# Editing a minibinder against PTS sugar transporter subunit IIA

A phenylalanine on a helix was the landmark of this site on the target, PTS sugar transporter subunit IIA, and a 72-residue minibinder gathered hydrophobic side chains around it. All structures and binding outcomes here were computed rather than measured.

Target sequence: MVGFVLTGHGEFAPGLASALDLFAGPQENFDVVPFDVRRAGEYPHLISGAIATMREHTDGVLVMCDLIGGTPYYQSMRASAMMPDVRVVAGANLPMVIETVFTRNANASATPDSLVTVALDAGKSGVESRLAS

Starting binder: MRRPLTPEEVRELRRIAENGDSETLRRVFRRLGRILEEQGELPPPVERMLDRLLEFAAREDPRFAEIERRRR

Here is the predicted structure of the unmutated complex.
């Protein structure tokens, strides 16, 4: 099964994980790693350690983070280059996380690559606005 | 104890989601339909997620609440 690491600035990851728990309950192989800018020097070790630990117990890892080009994205990409079957997606939102976790749970043959495709599609599709009629 | 959803119940949930506003729910229930057609049952982790999602949805939409009531 693929494991998840959710990361981002401040309370992004804990907040998103809290909403996931409300809608879908607790999830196995799903870790939250906040990026605390006040402790920025510790983050590279924290995120690379979390990804490595997750990868040891899973068939691959999908890292979901807040912003492309930010520190969580950059450090996760660096960690992914050092390990097989680790992929990184930025721009996470609740639709992305819900559908990606759901797909992982539904499909024993899911891979980090296949889940990137799901995450991108679900995240974009879940951003909507409707006019009152 | 809550029983597994039947294929007919999944089709009904999908129809309710198709007529609602949430693209996320539409996509989730379409995927559930395919899983049942291909595998004959939902994996236990999927059923656990779905049980929580339906509990939440049932508080806001009577159509989902009716399906949950019938499962009990």
């Amino acid at each position: 099964m693929v494991g998840f690491v959710l990361t981002g600035h401040g309370e992004f990851a804990p907040g998103l994980a809290s909403a996931l728990d409300l809608f879908a309950g607790p999830q196995e192989n799903f870790d939250v790693v906040p990026f605390d800018v006040r402790r920025a020097g510790e983050y590279p070790h924290l995120i690379s350690g979390a990804i490595a630990t997750m990868r040891e117990h899973t068939d691959g890892v999908l890292v979901m983070c807040d912003l492309i080009g930010g520190t969580p994205y950059y450090q996760s990409m660096r960690a992914s280059a050092m390990m097989p079957d680790v992929r990184v997606v930025a721009g996470a939102n609740l639709p992305m996380v819900i559908e990606t976790v759901f797909t992982r749970n539904a499909n024993a043959s899911a891979t980090p690559d296949s889940l990137v495709t799901v995450a991108l599609d679900a995240g974009k599709s879940g951003v909507e606005s409707r006019l009152a009629s | 104890m809550r029983r597994p959803l039947t294929p007919e119940e999944v089709r009904e949930l999908r129809r309710i989601a198709e007529n609602g506003d949430s693209e996320t729910l539409r996509r989730v229930f379409r995927r559930l339909g395919r899983i049942l057609e291909e595998q004959g049952e939902l994996p236990p982790p999927v059923e656990r997620m779905l049980d929580r999602l339906l509990e939440f949805a049932a508080r806001e939409d009577p159509r989902f609440a009716e399906i949950e009531r019938r499962r009990r």

That residue, target Phe102, met binder Val28 and Leu32 from helix 2, and Val46 and Met49 from helix 3. Binder Leu53 and Phe56 covered target Phe23, while binder Arg27 formed salt bridges with target Glu99 and Asp121. Each candidate was made from the best design so far, called the parent sequence, and compared with it.

## M49Q

The M49Q candidate's predicted binding was judged worse than the parent sequence's. Binder Met49 had nestled among target Ala24, Gln27, Val101, Phe102 and Asn105. With glutamine, the binder could not be placed reliably. Glutamine has a similar reach, but its amide presumably suited this largely nonpolar pocket poorly.

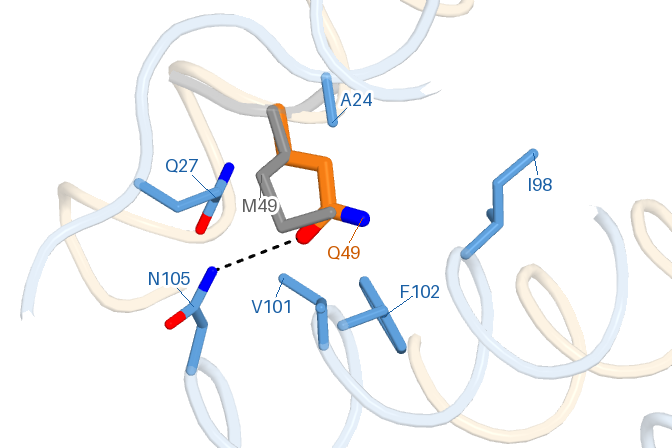
M49Q is shown with the old side chain in gray, the new one in orange, and target Ala24, Gln27, Ile98, Val101, Phe102 and Asn105 in blue. Here and below, any dashes link polar atoms that lie close in one sampled model; the discussion ignores those that don't recur across predictions.

## D21G

The D21G candidate was predicted to bind more strongly and became the parent sequence. This binder loop position made a backbone hydrogen bond to target Arg130 both before and after, so the contacts did not explain the gain. Glycine may have let the loop adopt its binding shape with less strain.

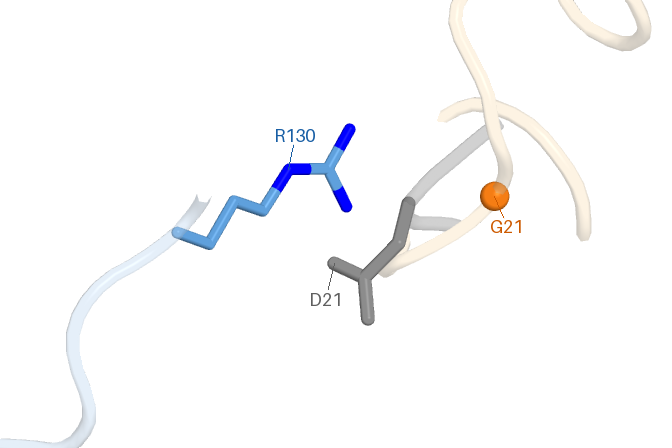
D21G is shown beside target Arg130.

## P43W/R48Y

With P43W/R48Y, modelled recognition of the target was much poorer. Binder Pro43, in a loop, had only grazed target Asn105 and Ala106, and Arg48 on helix 3 had no lasting contact. No dependable complex emerged. Lost loop rigidity or added aromatic bulk could have been responsible, but neither edit was tested alone.

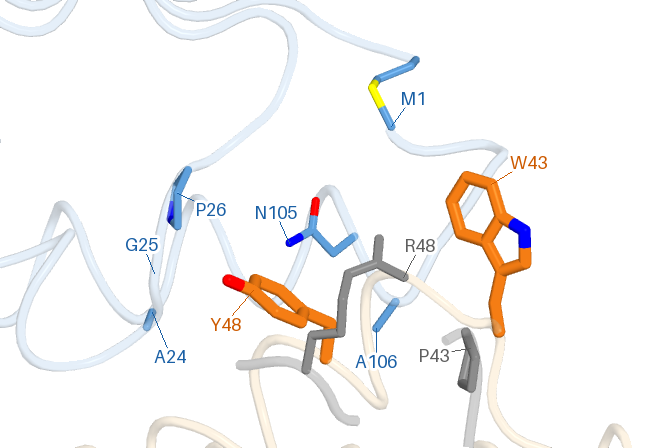
P43W/R48Y is shown with target Met1, Ala24, Gly25, Pro26, Asn105 and Ala106.

## M49L

Carrying M49L, the binder was expected to be far weaker than the parent sequence. Methionine's fit against target Ala24, Val101, Phe102 and Asn105 gave way to an uncertain binding mode. Leucine is also hydrophobic, but shorter and forked, which suggested that shape mattered here.

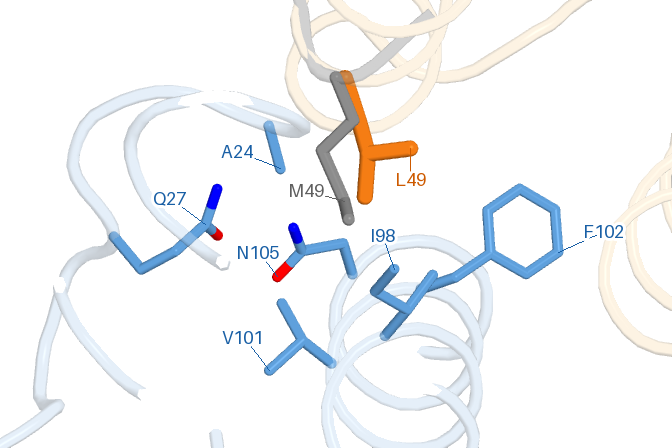
M49L is shown among target Ala24, Gln27, Ile98, Val101, Phe102 and Asn105.

## M49H

Set against the parent sequence, M49H was judged much worse in predicted binding. No trustworthy arrangement replaced methionine's packing beside target Val101 and Phe102. A rigid, polar imidazole probably could not follow the path of the flexible thioether chain.

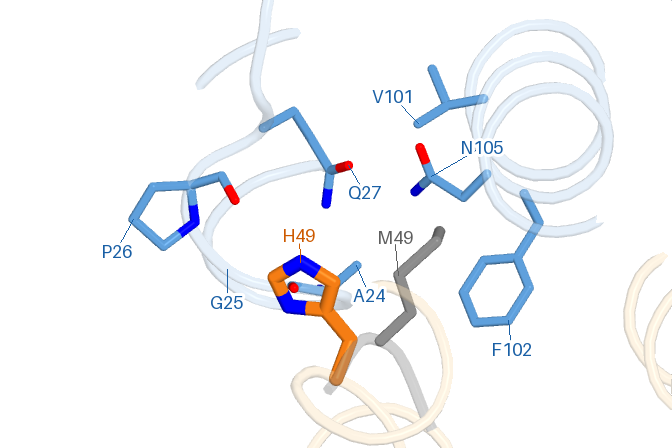
M49H is shown with target Ala24, Gly25, Pro26, Gln27, Val101, Phe102 and Asn105.

## T24F/V28K

The T24F/V28K candidate was predicted to bind far less strongly. On binder helix 2, Thr24 had lightly brushed the target around Pro95, Ile98 and Glu99, while Val28 rested on Phe102. The edited binder's placement was unresolved. A large ring may have crowded the interface, or lysine may have put charge into a hydrophobic patch.

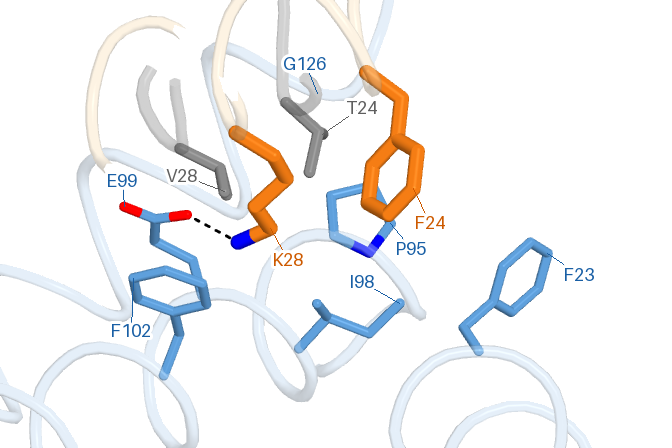
T24F/V28K is shown with target Phe23, Pro95, Ile98, Glu99, Phe102 and Gly126.

## M49I

In the M49I candidate, computed recognition of the target was far poorer. Where methionine had reached target Ala24, Val101, Phe102 and Asn105, isoleucine gave no convincing fit. Taken with glutamine, leucine and histidine, this branched residue suggested that the pocket needed length, flexibility and nonpolar character together.

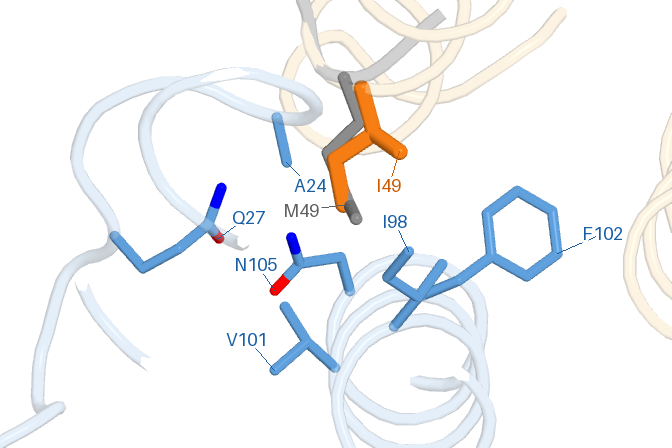
M49I is shown among target Ala24, Gln27, Ile98, Val101, Phe102 and Asn105.

## R26W

With R26W, the design was modelled as a weaker binder than the parent sequence. Arg26 on binder helix 2 had formed a salt bridge with target Glu128 while lying near the positive Arg130. Tryptophan made no consistent contact. Losing the ion pair apparently cost more than any relief from repulsion returned.

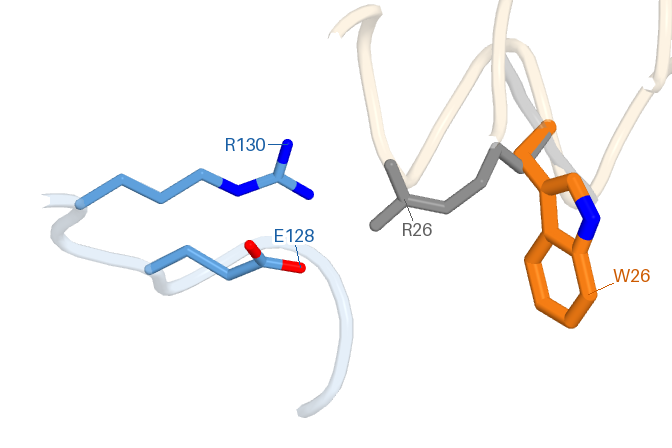
R26W is shown with target Glu128 and Arg130.

## E60S

The E60S candidate's predicted binding was judged better, and the edit was carried forward. Neither glutamate nor serine at this position on binder helix 3 engaged the target steadily, leaving no direct explanation. Removing a negative charge might have helped near a site with several acidic residues.

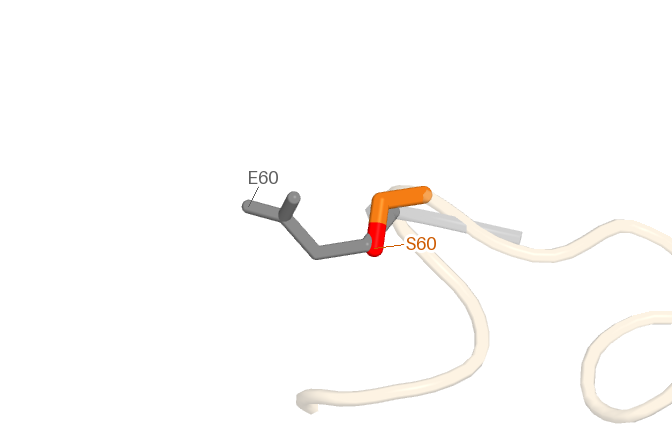
E60S is shown with no target residue close enough to draw.

## V28Y/F56I

The V28Y/F56I candidate was expected to bind much less strongly. Binder Val28 had leaned on target Phe102, and binder Phe56 on target Phe23, but the new complex was too uncertain to read. Tyrosine may have been too large for the first spot, or isoleucine a poor substitute for a ring at the second.

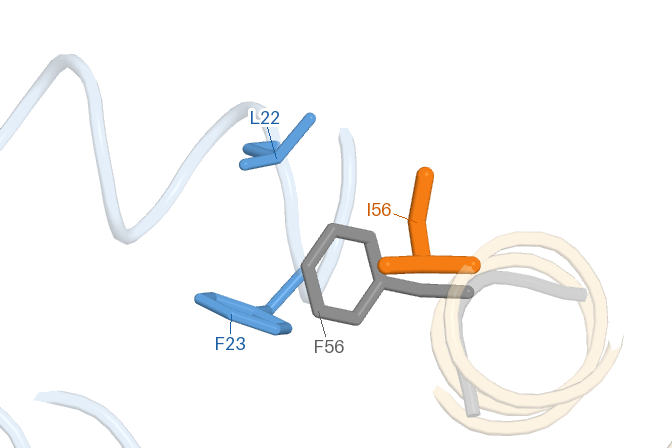
F56I is shown with target Leu22 and Phe23.

## R52Y

In the R52Y candidate, predicted recognition was about the same, so the parent sequence stayed. Arg52 on binder helix 3 had hydrogen-bonded to the backbone of target Asp21 and Leu22, paired with Asp21's charge, and lain along Phe23, Ala24 and Gly25. Tyrosine instead covered target Ala24, Gly25 and Pro26, and binder Ile35 left target Ala106. Ring packing may have offset the lost polar bonds.

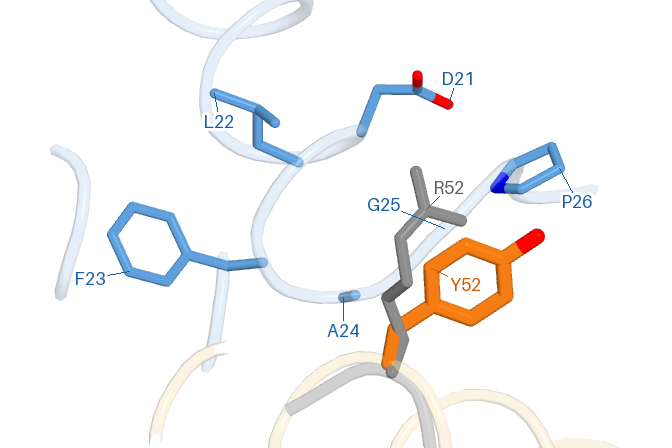
R52Y is shown along target Asp21 through Pro26.

## E23Y

Carrying E23Y, the binder was predicted to be far weaker than the parent sequence. On binder helix 2, tyrosine kept glutamate's contact with target Ser125 and backbone hydrogen bond to Glu128, and added packing against Glu128. Binder Arg26 lost its salt bridge to that residue, while Arg27 traded packing on target Asp121 for a salt bridge. These mixed changes did not clearly explain so large a drop.

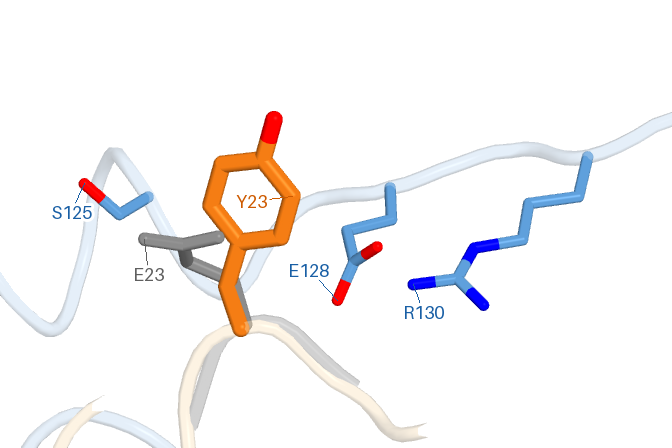
E23Y is shown with target Ser125, Glu128 and Arg130.

## L54I

Compared with the parent sequence, L54I was judged better in computed binding and was kept. Neither side chain held a contact with the target, and binder Ile35 lost its touch on target Ala106. The benefit was presumably indirect, perhaps from a change in how helix 3 presented binder Leu53 and Phe56.

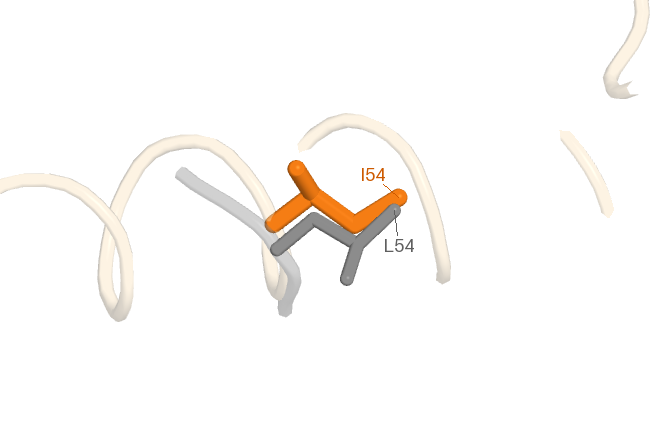
L54I is shown without target residues, none being near enough to draw.

## E23R

The E23R candidate was predicted to bind about as strongly as the parent sequence and was not kept. Arginine preserved the packing on target Ser125 and Glu128 and the backbone bond to Glu128. It added a hydrogen bond to Ser125's backbone and a salt bridge to Glu128. Binder Arg26 lost its own bridge to Glu128, so one ion pair may simply have replaced another.

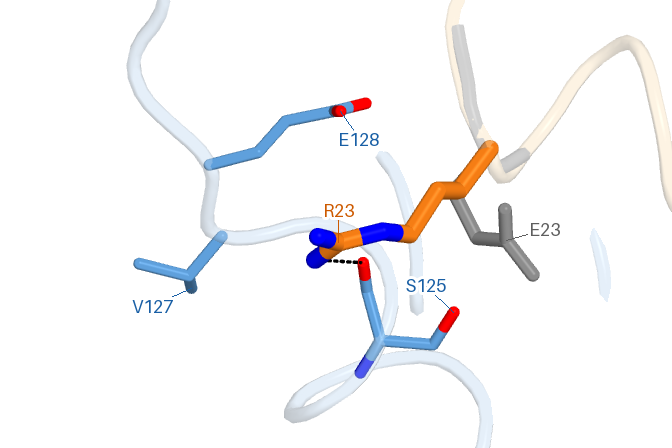
E23R is shown with target Ser125, Val127 and Glu128.

## R52I

With R52I, modelled recognition of the target was poorer. Binder Arg52 had bonded to the backbone of target Asp21 and Leu22 and stretched across Phe23 to Gly25, whereas isoleucine reached only Ala24. Helix 2 contacts also shifted, with binder Arg31 moving its packing from target Phe102 to Thr103. Isoleucine seemed too short to cover this stretch as arginine or tyrosine had.

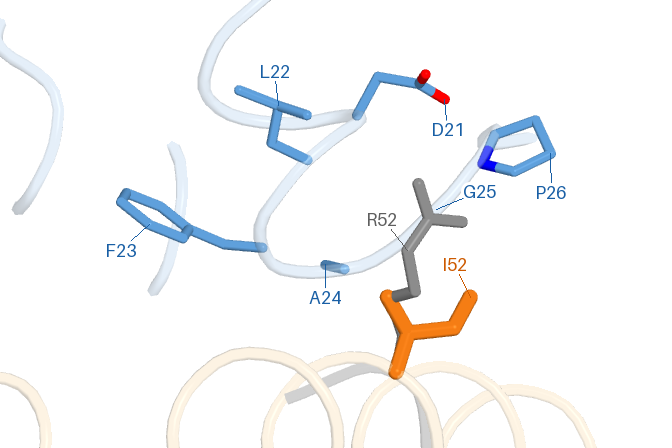
R52I is shown along target Asp21 through Pro26.

## E23R/R31S

Carrying E23R/R31S, the design was expected to be a stronger binder, and it became the parent sequence. Binder Arg23 again bonded to target Ser125's backbone and took over the Glu128 salt bridge from Arg26. Further along helix 2, Arg31 had rested on target Phe102 and hydrogen-bonded to Thr103, while serine only skimmed Phe102.

Binder Ile35 now reached Phe102 and Gln39 bonded to target Ala106's backbone, although Arg27 lost its packing on target Asp121. Since E23R alone had been neutral, R31S appeared to make the difference, at least alongside Arg23. The smaller residue may have let the helix settle closer.

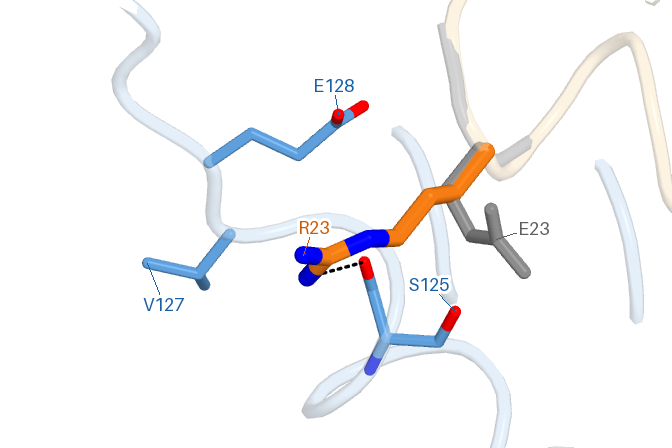
E23R is shown beside target Ser125, Val127 and Glu128.

## S22E/R52I

The S22E/R52I candidate's predicted binding was judged far worse. Binder loop residue Ser22 had faintly touched target Glu128 and Arg130, and glutamate held neither. Binder Ile52 kept target Ala24 and Gly25 but lost Phe23 and the bond to Leu22. Backbone bonds from binder Gly20 to target Arg130 and from Arg23 to Glu128 also disappeared. R52I had hurt an earlier parent sequence, and repulsion between the new glutamate and Glu128 may have added to that cost.

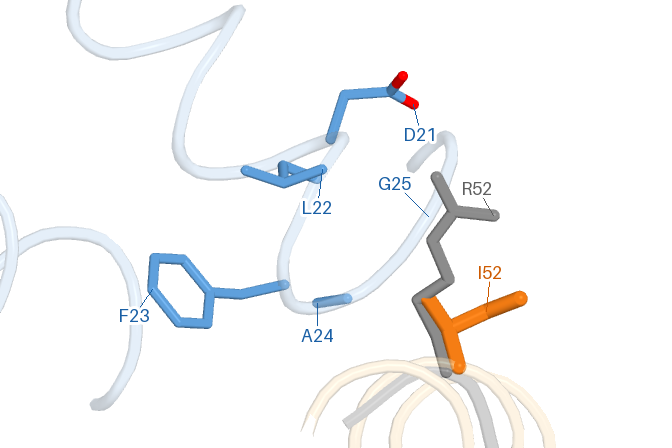
R52I is shown along target Asp21 through Gly25.

## I35L

The I35L candidate was predicted to bind less strongly. Ile35 on binder helix 2 had pressed against target Phe102, but leucine met Ala106 instead, and binder Gln39 lost its bond to Ala106's backbone. Moving the side chain's branch point apparently disturbed the fit at this end of the helix.

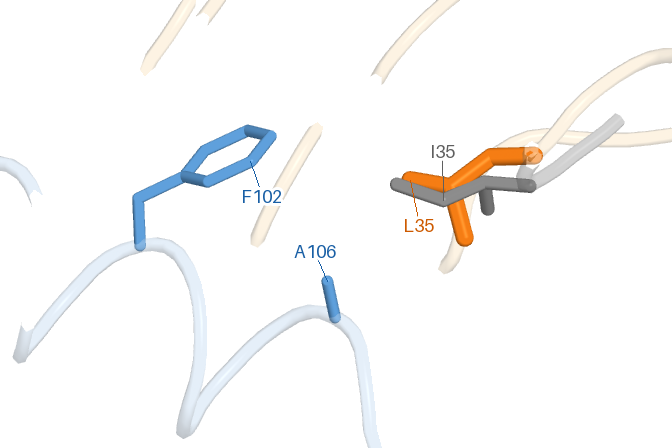
I35L is shown with target Phe102 and Ala106.

## The resulting design and what this target wants

The best design carried D21G/E23R/R31S/L54I/E60S. It was predicted to bind far better than the start, with a confidently modelled interface.

Final binder: MRRPLTPEEVRELRRIAENGGSRTLRRVFRSLGRILEEQGELPPPVERMLDRLIEFAARSDPRFAEIERRRR

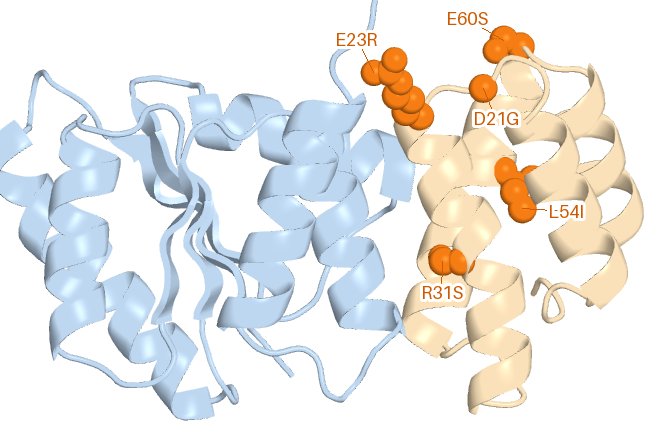
The final complex is shown with the target in pale blue, the binder in pale orange, and side chains that differ from the start as orange spheres.

The predictions favored a closely fitted hydrophobic center: binder Val28, Leu32, Ile35, Val46 and Met49 around target Phe102, with binder Leu53 and Phe56 over target Phe23. Methionine beat every replacement tried at 49, and isoleucine beat leucine at 35.

Around that center, they favored a side chain large enough to span the target's backbone at binder position 52, either arginine or tyrosine, and a glycine at 21 beside target Arg130. Binder Arg27 stayed paired with target Glu99 and Asp121, and Arg23 facing target Glu128 was favored when joined by a small serine at 31. Binder Ile54 and Ser60 helped without steady target contact.

The predictions argued against aromatics at binder positions 23 and 26 and isoleucine at 52. Bulk or charge at 24 and 28, an acid at 22, aromatics at 43 and 48, and loss of the ring at 56 also looked risky, though each was seen only in a paired edit.